The target was a DUF1937 family protein from Azospirillum.

Target sequence: MSFWYLATPYSLYAGGIDAAFRAACEQAAILLRSGIAVLSPIAHSHPISIHGGIDPLSHAIWLKADAPFMAAANGLIVCKLPGWTESYGVAEEIKAFEAMGKRVHYMQPGVVPAALLPDPEVLTATTCPLEMLG

Starting nanobody, numbered sequentially along the chain: QVQLQESGGGLVQAGGSLRLSCAASGTIFRIAIAGWYRQAPGKEREFVAAIDRDGLTFYADSVKGRFTISRDNAKNTVYLQMNSLKPEDTAVYYCAVNALDLGTRKEGYYWGQGTQVTVSS

Modelled complex:
Amino acid sequence: MSFWYLATPYSLYAGGIDAAFRAACEQAAILLRSGIAVLSPIAHSHPISIHGGIDPLSHAIWLKADAPFMAAANGLIVCKLPGWTESYGVAEEIKAFEAMGKRVHYMQPGVVPAALLPDPEVLTATTCPLEMLG
Amino acid sequence: QVQLQESGGGLVQAGGSLRLSCAASGTIFRIAIAGWYRQAPGKEREFVAAIDRDGLTFYADSVKGRFTISRDNAKNTVYLQMNSLKPEDTAVYYCAVNALDLGTRKEGYYWGQGTQVTVSS
Repeated sequence: MSFWYLATPYSLYAGGIDAAFRAACEQAAILLRSGIAVLSPIAHSHPISIHGGIDPLSHAIWLKADAPFMAAANGLIVCKLPGWTESYGVAEEIKAFEAMGKRVHYMQPGVVPAALLPDPEVLTATTCPLEMLG
Repeated sequence: QVQLQESGGGLVQAGGSLRLSCAASGTIFRIAIAGWYRQAPGKEREFVAAIDRDGLTFYADSVKGRFTISRDNAKNTVYLQMNSLKPEDTAVYYCAVNALDLGTRKEGYYWGQGTQVTVSS
């Protein structure tokens, strides 16, 4: 059983960090609906930060909290939401996954990377045995 | 260059109030999240409060209900209103922010020099 780690910008996102949270959830949902298991650290951490009163600025707290998830993930998906190139968190996640020798895939918002799609869906979509028997 | 300057610290009696300010200057475009932290002698720096660009606030349990963080985006300034002060609030208070740094074109994290708050019993 495996999953991908989804990197999106947070602090610099237009509309504030609650909008960043919603955008992370929307992108995670697009991937999940396509059969790709993902974990968004922002979808996980943002409500914890708000309701637990935990420092949203602390790299030490959140990098430490995220480390087991990053270690368990197959690799990283970077969603190119506005602010992603300026984001400290996204840059650190890219460095960490590259240092682990894990793959980094990039996606435009709303566009599922074709390389990540499950093989059974490709087989089902292109070669239906009942249609061939006709 | 980004510079943060705290002010408003001082000596106050228990039960009193102080208002801290943190003014940001330099190549900063706009503050995204601003926070206040404090460090008492011999202790680790601890989180006090934070506020995002749109006014979403975060507080440590030890200050909730007594301290209020606010910001003035036009002045690039962040405030901490500290009421009902206790001797255990004695510490150096630091401002920290993240923001887009126009010089690096990257998200940067910046700290002030600190301002002393001393609450006498």

All structures and binding outcomes described here are predictions drawn from modelled interfaces, and none was measured.

## Step 1: Leu100Arg/Glu107Asn

Both swaps fell in the binder's CDR3. Leu100 had rested against target Glu86, while Glu107 had touched Leu12 and Tyr88 and formed hydrogen bonds with Ser11 and the backbones of Glu86 and Tyr88. The pair was predicted to be strongly unfavorable for binding, and the starting design was retained. The variant could not be placed reliably on the target. Loss of the Glu107 network was a plausible cause, although neither swap was tested alone.

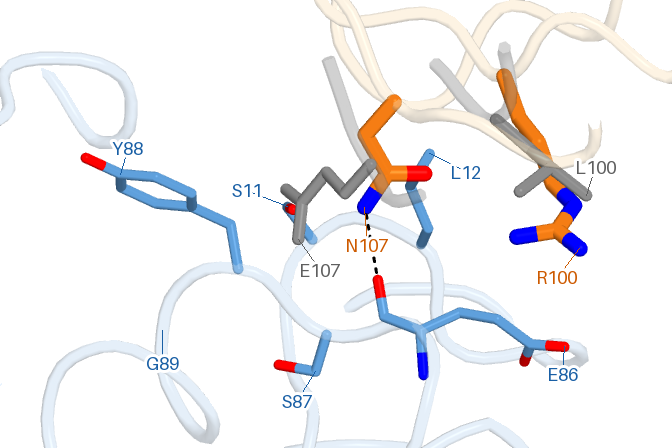
Leu100Arg/Glu107Asn near target Ser11, Leu12, Glu86 and Tyr88, with old side chains in gray, new ones in orange and target residues in blue. Throughout, dashed lines are the polar contacts of just the one model drawn; the description keeps to bonds found in a majority of the models.

## Step 2: Phe58Tyr

This swap added a hydroxyl to CDR2 residue Phe58, whose ring lay among target Ile17, Ser49, Ile50 and Pro56. With Phe58Tyr, the binder was expected to bind far less avidly, and the swap was discarded. No dependable complex emerged, perhaps because this largely nonpolar patch could not accommodate a longer side chain with a polar tip.

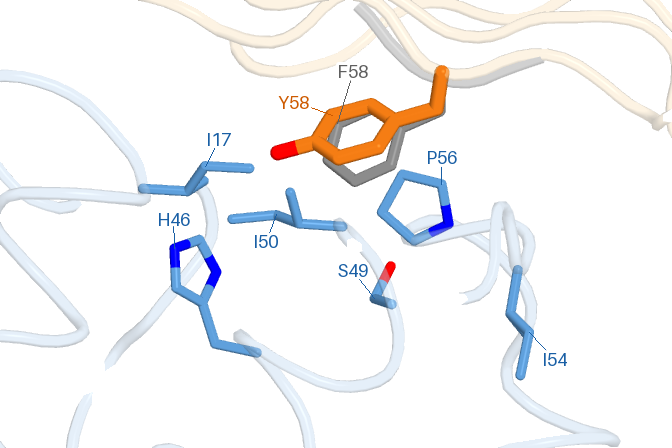
Phe58Tyr laid onto the earlier design's pose, beside target Ile17, Ser49, Ile50 and Pro56.

## Step 3: Phe58Leu

The same ring, still against target Ile17, Ser49, Ile50 and Pro56, was next replaced by leucine. According to the structural model, Phe58Leu increased binding, giving a new best design so far. Leu58 touched target Ile50 and Gly53. Binder Ala32 and Asp54 now reached target Leu12 and Gly15, respectively, and binder Arg53 formed a hydrogen bond to the Leu12 backbone, while binder Leu56 drew away from target Ile17 and Ile50. The smaller side chain may have let CDR2 settle closer to the target loop around Leu12.

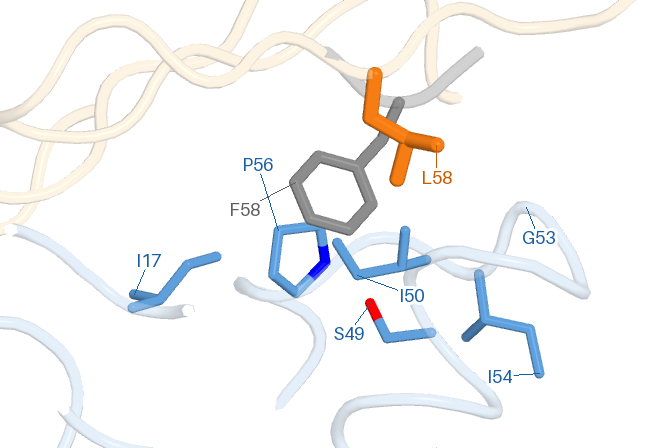
Phe58Leu among target Ile17, Ile50, Gly53 and Pro56.

## Step 4: Ala32Gly/Arg53Gln

In CDR1, Ala32 had contacted target Ser11 and Leu12, and in CDR2, Arg53 had bonded to the Leu12 backbone. Ala32Gly/Arg53Gln was computed to be favorable for binding, and both swaps were carried forward. Gly32 only grazed its former partners, but Gln53 formed hydrogen bonds to the backbones of target Ser11 and Tyr13 and lay against Gly16. Binder Arg30 took over the bond to Leu12. An amide can both donate and accept hydrogen bonds, which probably suited this loop, although the glycine may also have contributed.

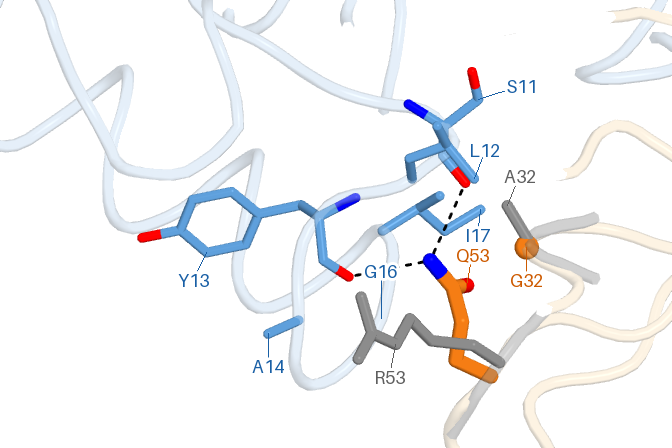
Ala32Gly/Arg53Gln beside target Ser11, Leu12, Tyr13 and Gly16.

## Step 5: Leu58Phe/Tyr109Val

By this point binder Leu58 leaned only on target Gly53, while Tyr109 in CDR3 formed a hydrogen bond with target Ser11 and touched Leu57, His59 and Tyr88. With Leu58Phe/Tyr109Val, the binder was predicted to bind less avidly, and neither swap was kept. Phe58 recovered its original contacts, Val109 reached only Leu57, and binder Arg30 exchanged its bond to target Leu12 for simple packing. Reversing the earlier leucine swap likely explained some of the decline, leaving the share of the valine uncertain.

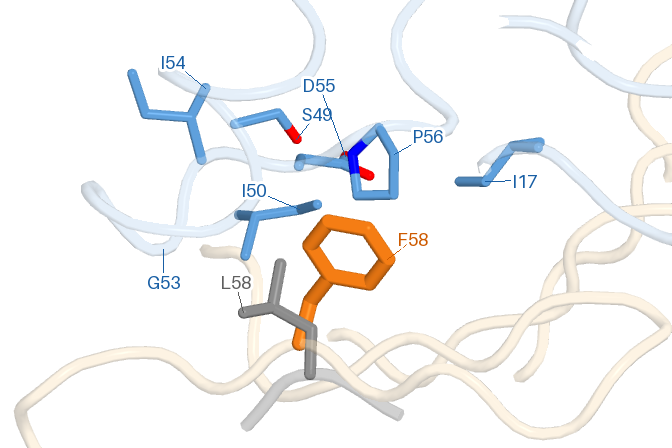
Leu58Phe among target Ile17, Ser49, Ile50, Gly53 and Pro56.

## Step 6: Asp52Glu/Glu107Tyr

Asp52 in CDR2 had touched target Ile17 and bonded to its backbone, and binder Glu107 had bridged target Ser11 and Leu12 to Glu86 and Tyr88. In the model, the two swaps greatly decreased binding, so the best design so far stood. The bound arrangement was too uncertain to assign contacts. Either larger side chain could have upset closely spaced hydrogen bonds, even though position 52 kept its charge.

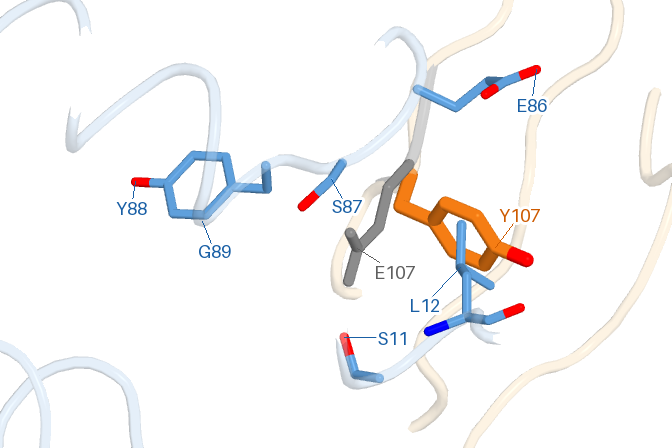
Glu107Tyr superimposed on the earlier design's pose, near target Ser11, Leu12, Glu86 and Tyr88.

## Step 7: Ala34Gly

Ala34 in CDR1 had no persistent contact with the target. Ala34Gly was predicted to be roughly neutral for binding and was not adopted. Glycine made no lasting contact either, suggesting that the methyl group mattered little to the interface.

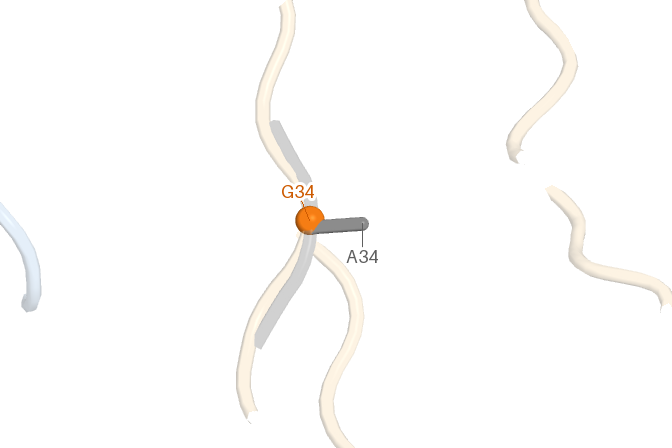
Ala34Gly, with no target residue near enough to be drawn.

## Step 8: Leu56Phe

Leu56 in CDR2 only brushed target Asp18 and Ile50. With Leu56Phe, the binder was expected to hold the target much less avidly, and leucine was retained. The new ring did pack against Ile50, so the contacts alone did not explain the loss.

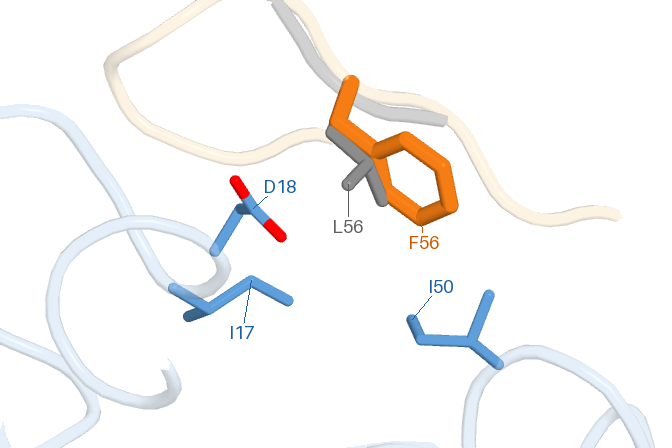
Leu56Phe beside target Ile17, Asp18 and Ile50.

## Step 9: Ala96Asp/Tyr109Asn

Within CDR3, Ala96 had lightly touched target Leu57, while Tyr109 had engaged Ser11, Leu57, His59 and Tyr88. The combination was modelled as highly unfavorable for binding and was set aside. No trustworthy pose was obtained. A carboxylate near the nonpolar Leu57 could have been costly, as could removal of the aromatic ring beside it.

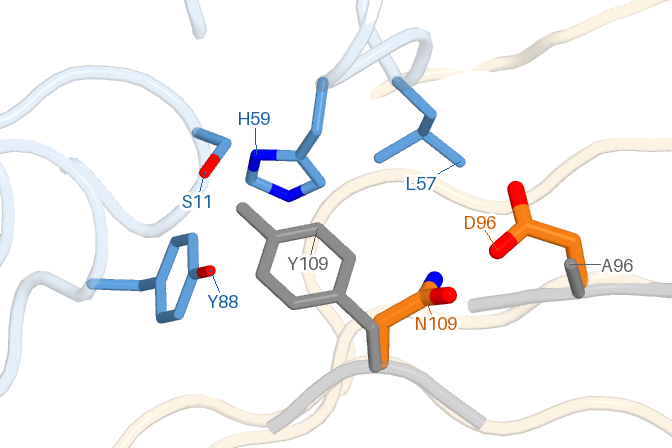
Ala96Asp/Tyr109Asn laid onto the earlier design's pose, with target Ser11, Leu57, His59 and Tyr88.

## Step 10: Asn98Leu/Tyr109Phe

CDR3 residues Asn98 and Tyr109 had each formed a hydrogen bond with target Ser11 and touched Leu57, with the tyrosine also reaching His59 and Tyr88. According to the model, these swaps sharply decreased binding, and both were dropped. Leu98 lay against Ser11, Leu12 and Leu57, and Phe109 against Leu57 alone. Neither side chain could bond to Ser11, a loss that may have outweighed a new backbone bond between that serine and binder Ile33.

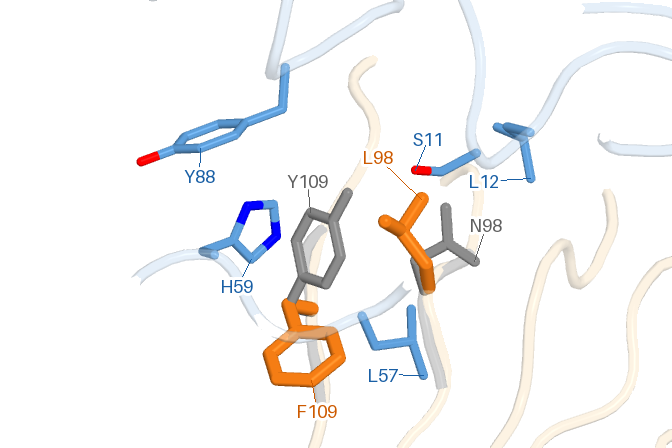
Asn98Leu/Tyr109Phe near target Ser11, Leu12, Leu57, His59 and Tyr88.

## Step 11: Gln53Thr

Binder Gln53 had bonded to the backbones of target Ser11 and Tyr13 and rested on Gly16. Gln53Thr was predicted to be unfavorable for binding, so glutamine stayed. Thr53 bonded instead to the Gly16 backbone, and was probably too short to reach the groups that glutamine had engaged.

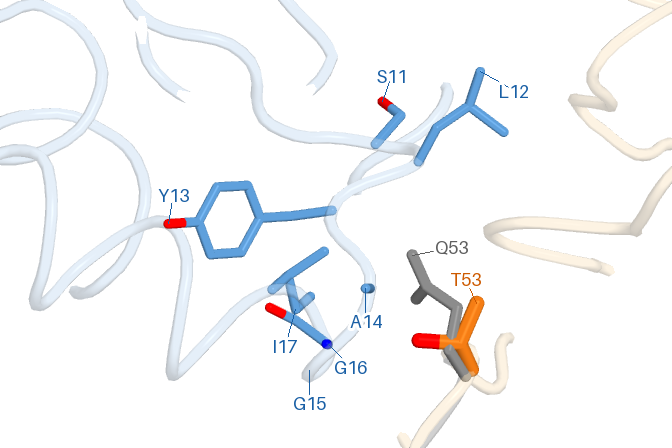
Gln53Thr beside the target loop from Ser11 to Ile17.

## Step 12: Leu56Tyr

Binder Leu56, in marginal contact with target Asp18 and Ile50, was here replaced by tyrosine. With this swap, the binder was computed to bind far less avidly, and the best design so far was unchanged. Like phenylalanine, tyrosine settled against Ile50. The shared result suggested that an aromatic ring was poorly tolerated here, though the contacts did not reveal why.

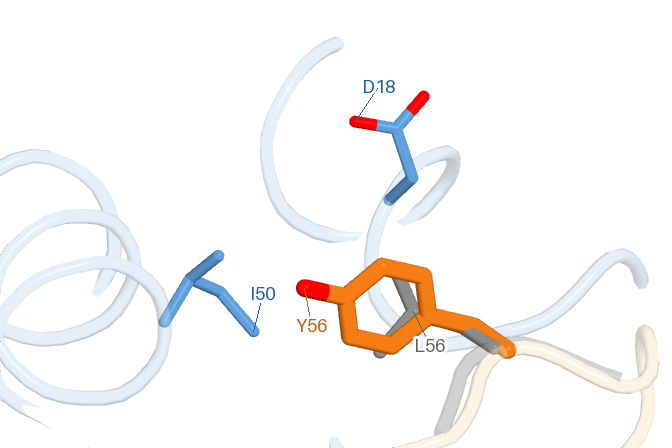
Leu56Tyr beside target Asp18 and Ile50.

## Step 13: Ile33Met/Lys106His

Ile33 in CDR1 had sat among target Ser11, Ile17, Pro56 and Leu57, and Lys106 in CDR3 had bonded to the backbone of target Thr85. The model indicated that the pair greatly decreased binding, and it was rejected. Both new residues preserved those contacts, Met33 added a backbone bond with Ser11, and binder Leu58 shifted from target Gly53 to Pro56. These changes offered no clear explanation, although a flexible methionine may have fitted less well than a branched isoleucine.

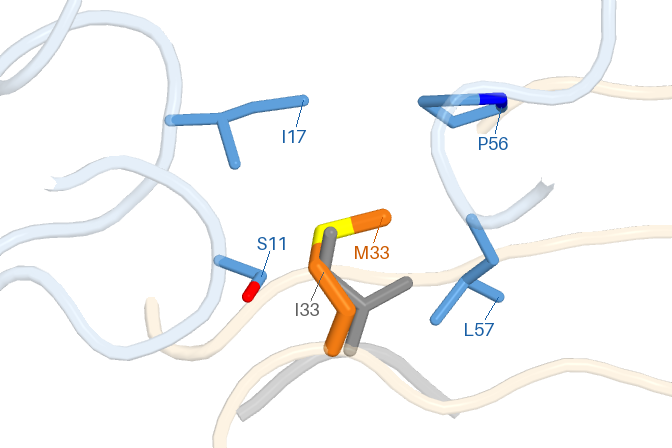
Ile33Met among target Ser11, Ile17, Pro56 and Leu57.

## Step 14: Asp52Leu/Leu58Ile

In CDR2, Asp52 had touched target Ile17 and bonded to its backbone, while Leu58 had contacted target Gly53. Asp52Leu/Leu58Ile was predicted to be very unfavorable for binding and was not kept. Leu52 still touched Ile17 but lost the hydrogen bond. Ile58 reached target Ile50, Gly53 and Pro56, and binder Phe47 also met Pro56. The added packing may not have compensated for the missing bond, though a cost from isoleucine could not be excluded.

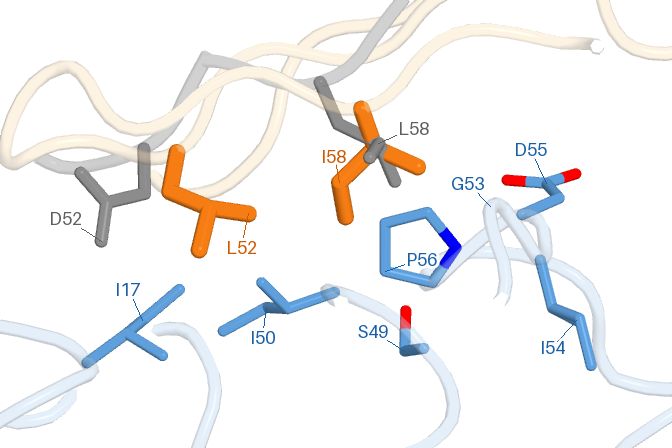
Asp52Leu/Leu58Ile near target Ile17, Ile50, Gly53 and Pro56.

## Step 15: Glu107Lys/Tyr109Ser

Both CDR3 residues had engaged target Ser11 and Tyr88, with Glu107 also contacting Leu12 and Glu86, and Tyr109 also contacting Leu57 and His59. With Glu107Lys/Tyr109Ser, the binder was expected to bind much less avidly, and the swaps were discarded. Its position on the target was unresolved. Lysine cannot accept hydrogen bonds through its side chain as glutamate does, and serine offers little packing surface, so either could have been responsible.

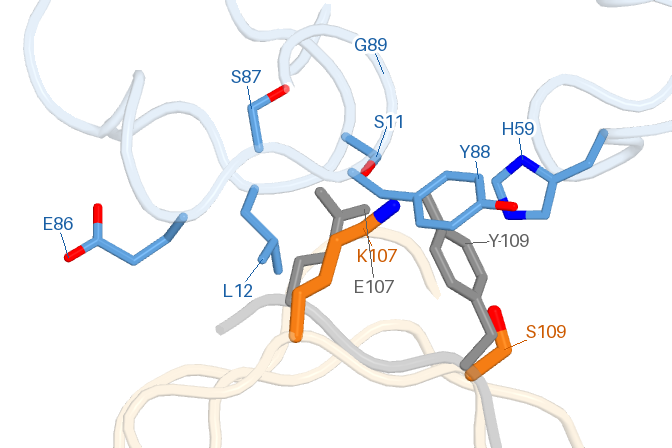
Glu107Lys/Tyr109Ser near target Ser11, Leu12, His59, Glu86 and Tyr88.

## Step 16: Ile33Thr/Leu100Asn

Polar residues replaced binder Ile33, which had contacted target Ser11, Ile17, Pro56 and Leu57, and binder Leu100, which had lain on target Glu86. According to the structural model, this decreased binding by a wide margin, and the best design so far remained. Without a credible pose, lost hydrophobic packing at one or both sites was only a tentative explanation.

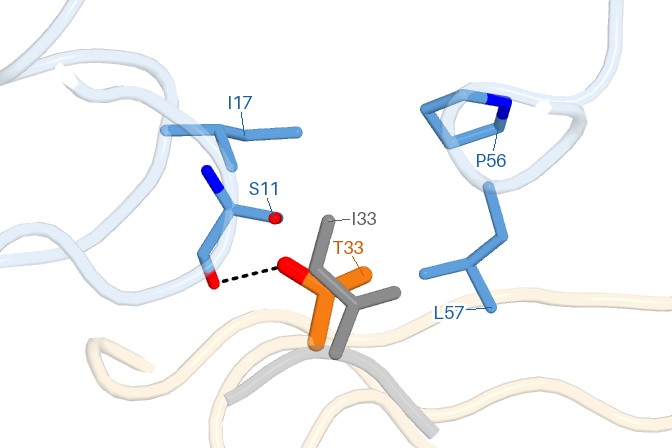
Ile33Thr among target Ser11, Ile17, Pro56 and Leu57.

## Step 17: Asn98Arg/Arg105Gly

In CDR3, Asn98 had bonded to target Ser11 and touched Leu57, whereas Arg105 had only skimmed target Glu86. Asn98Arg/Arg105Gly was predicted to be favorable for binding, and both swaps were kept. Arg98 lay against Ser11 and formed a hydrogen bond to the Leu57 backbone, while Gly105 remained peripheral. Binder Ile33 gained a backbone bond with Ser11, and binder Phe47 and Leu58 met target Pro56. In exchange, binder Arg30 lost its bond to target Leu12, and Tyr109 left target His59 and Tyr88. The long arginine may have reseated the binder by spanning two target loops, although added flexibility from glycine could also have helped.

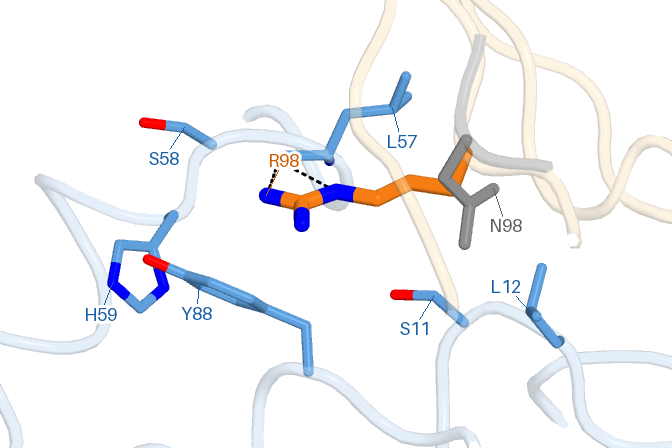
Asn98Arg near target Ser11, Leu12, Leu57 and His59.

## The resulting design and the target's preferences

The best design overall carried Ala32Gly/Arg53Gln/Phe58Leu/Asn98Arg/Arg105Gly. Its complex was modelled with confidence, and it was predicted to bind far better than the starting nanobody.

Final sequence: QVQLQESGGGLVQAGGSLRLSCAASGTIFRIGIAGWYRQAPGKEREFVAAIDQDGLTLYADSVKGRFTISRDNAKNTVYLQMNSLKPEDTAVYYCAVRALDLGTGKEGYYWGQGTQVTVSS

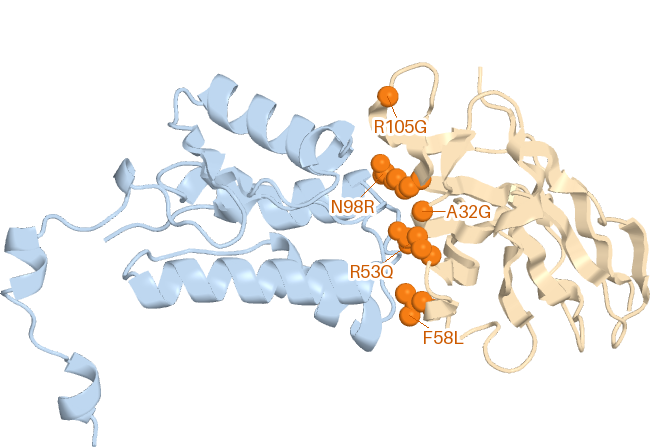
The whole final complex, with the target in pale blue, the binder in pale orange and side chains that differ from the start as orange spheres.

The predictions favored polar binder residues able to reach the target's backbone: Asp52 at Ile17, Gln53 at Ser11 and Tyr13, Arg98 at Leu57, Lys106 at Thr85, and Glu107 at Glu86 and Tyr88. For packing, they favored branched aliphatic side chains, with binder Ile33 among target Ile17, Pro56 and Leu57, and binder Leu58 against target Ile50, Gly53 and Pro56. Binder Tyr37, Phe47 and Ala50 covered target Asp55 and Pro56 but were never varied, while binder Leu100 and Tyr109 rested on target Glu86 and Leu57, respectively.

The clearest choices to avoid, each tested alone, were aromatic rings at binder positions 56 and 58 and the shorter threonine at 53. Every variant that replaced Ile33, Asp52, Leu100, Lys106, Glu107 or Tyr109 was also predicted to bind worse, although those swaps always came in pairs. Overall, the models preferred moderately sized hydrophobic residues combined with well-placed hydrogen bonds to the target's backbone, and additional contact alone did not ensure better predicted binding.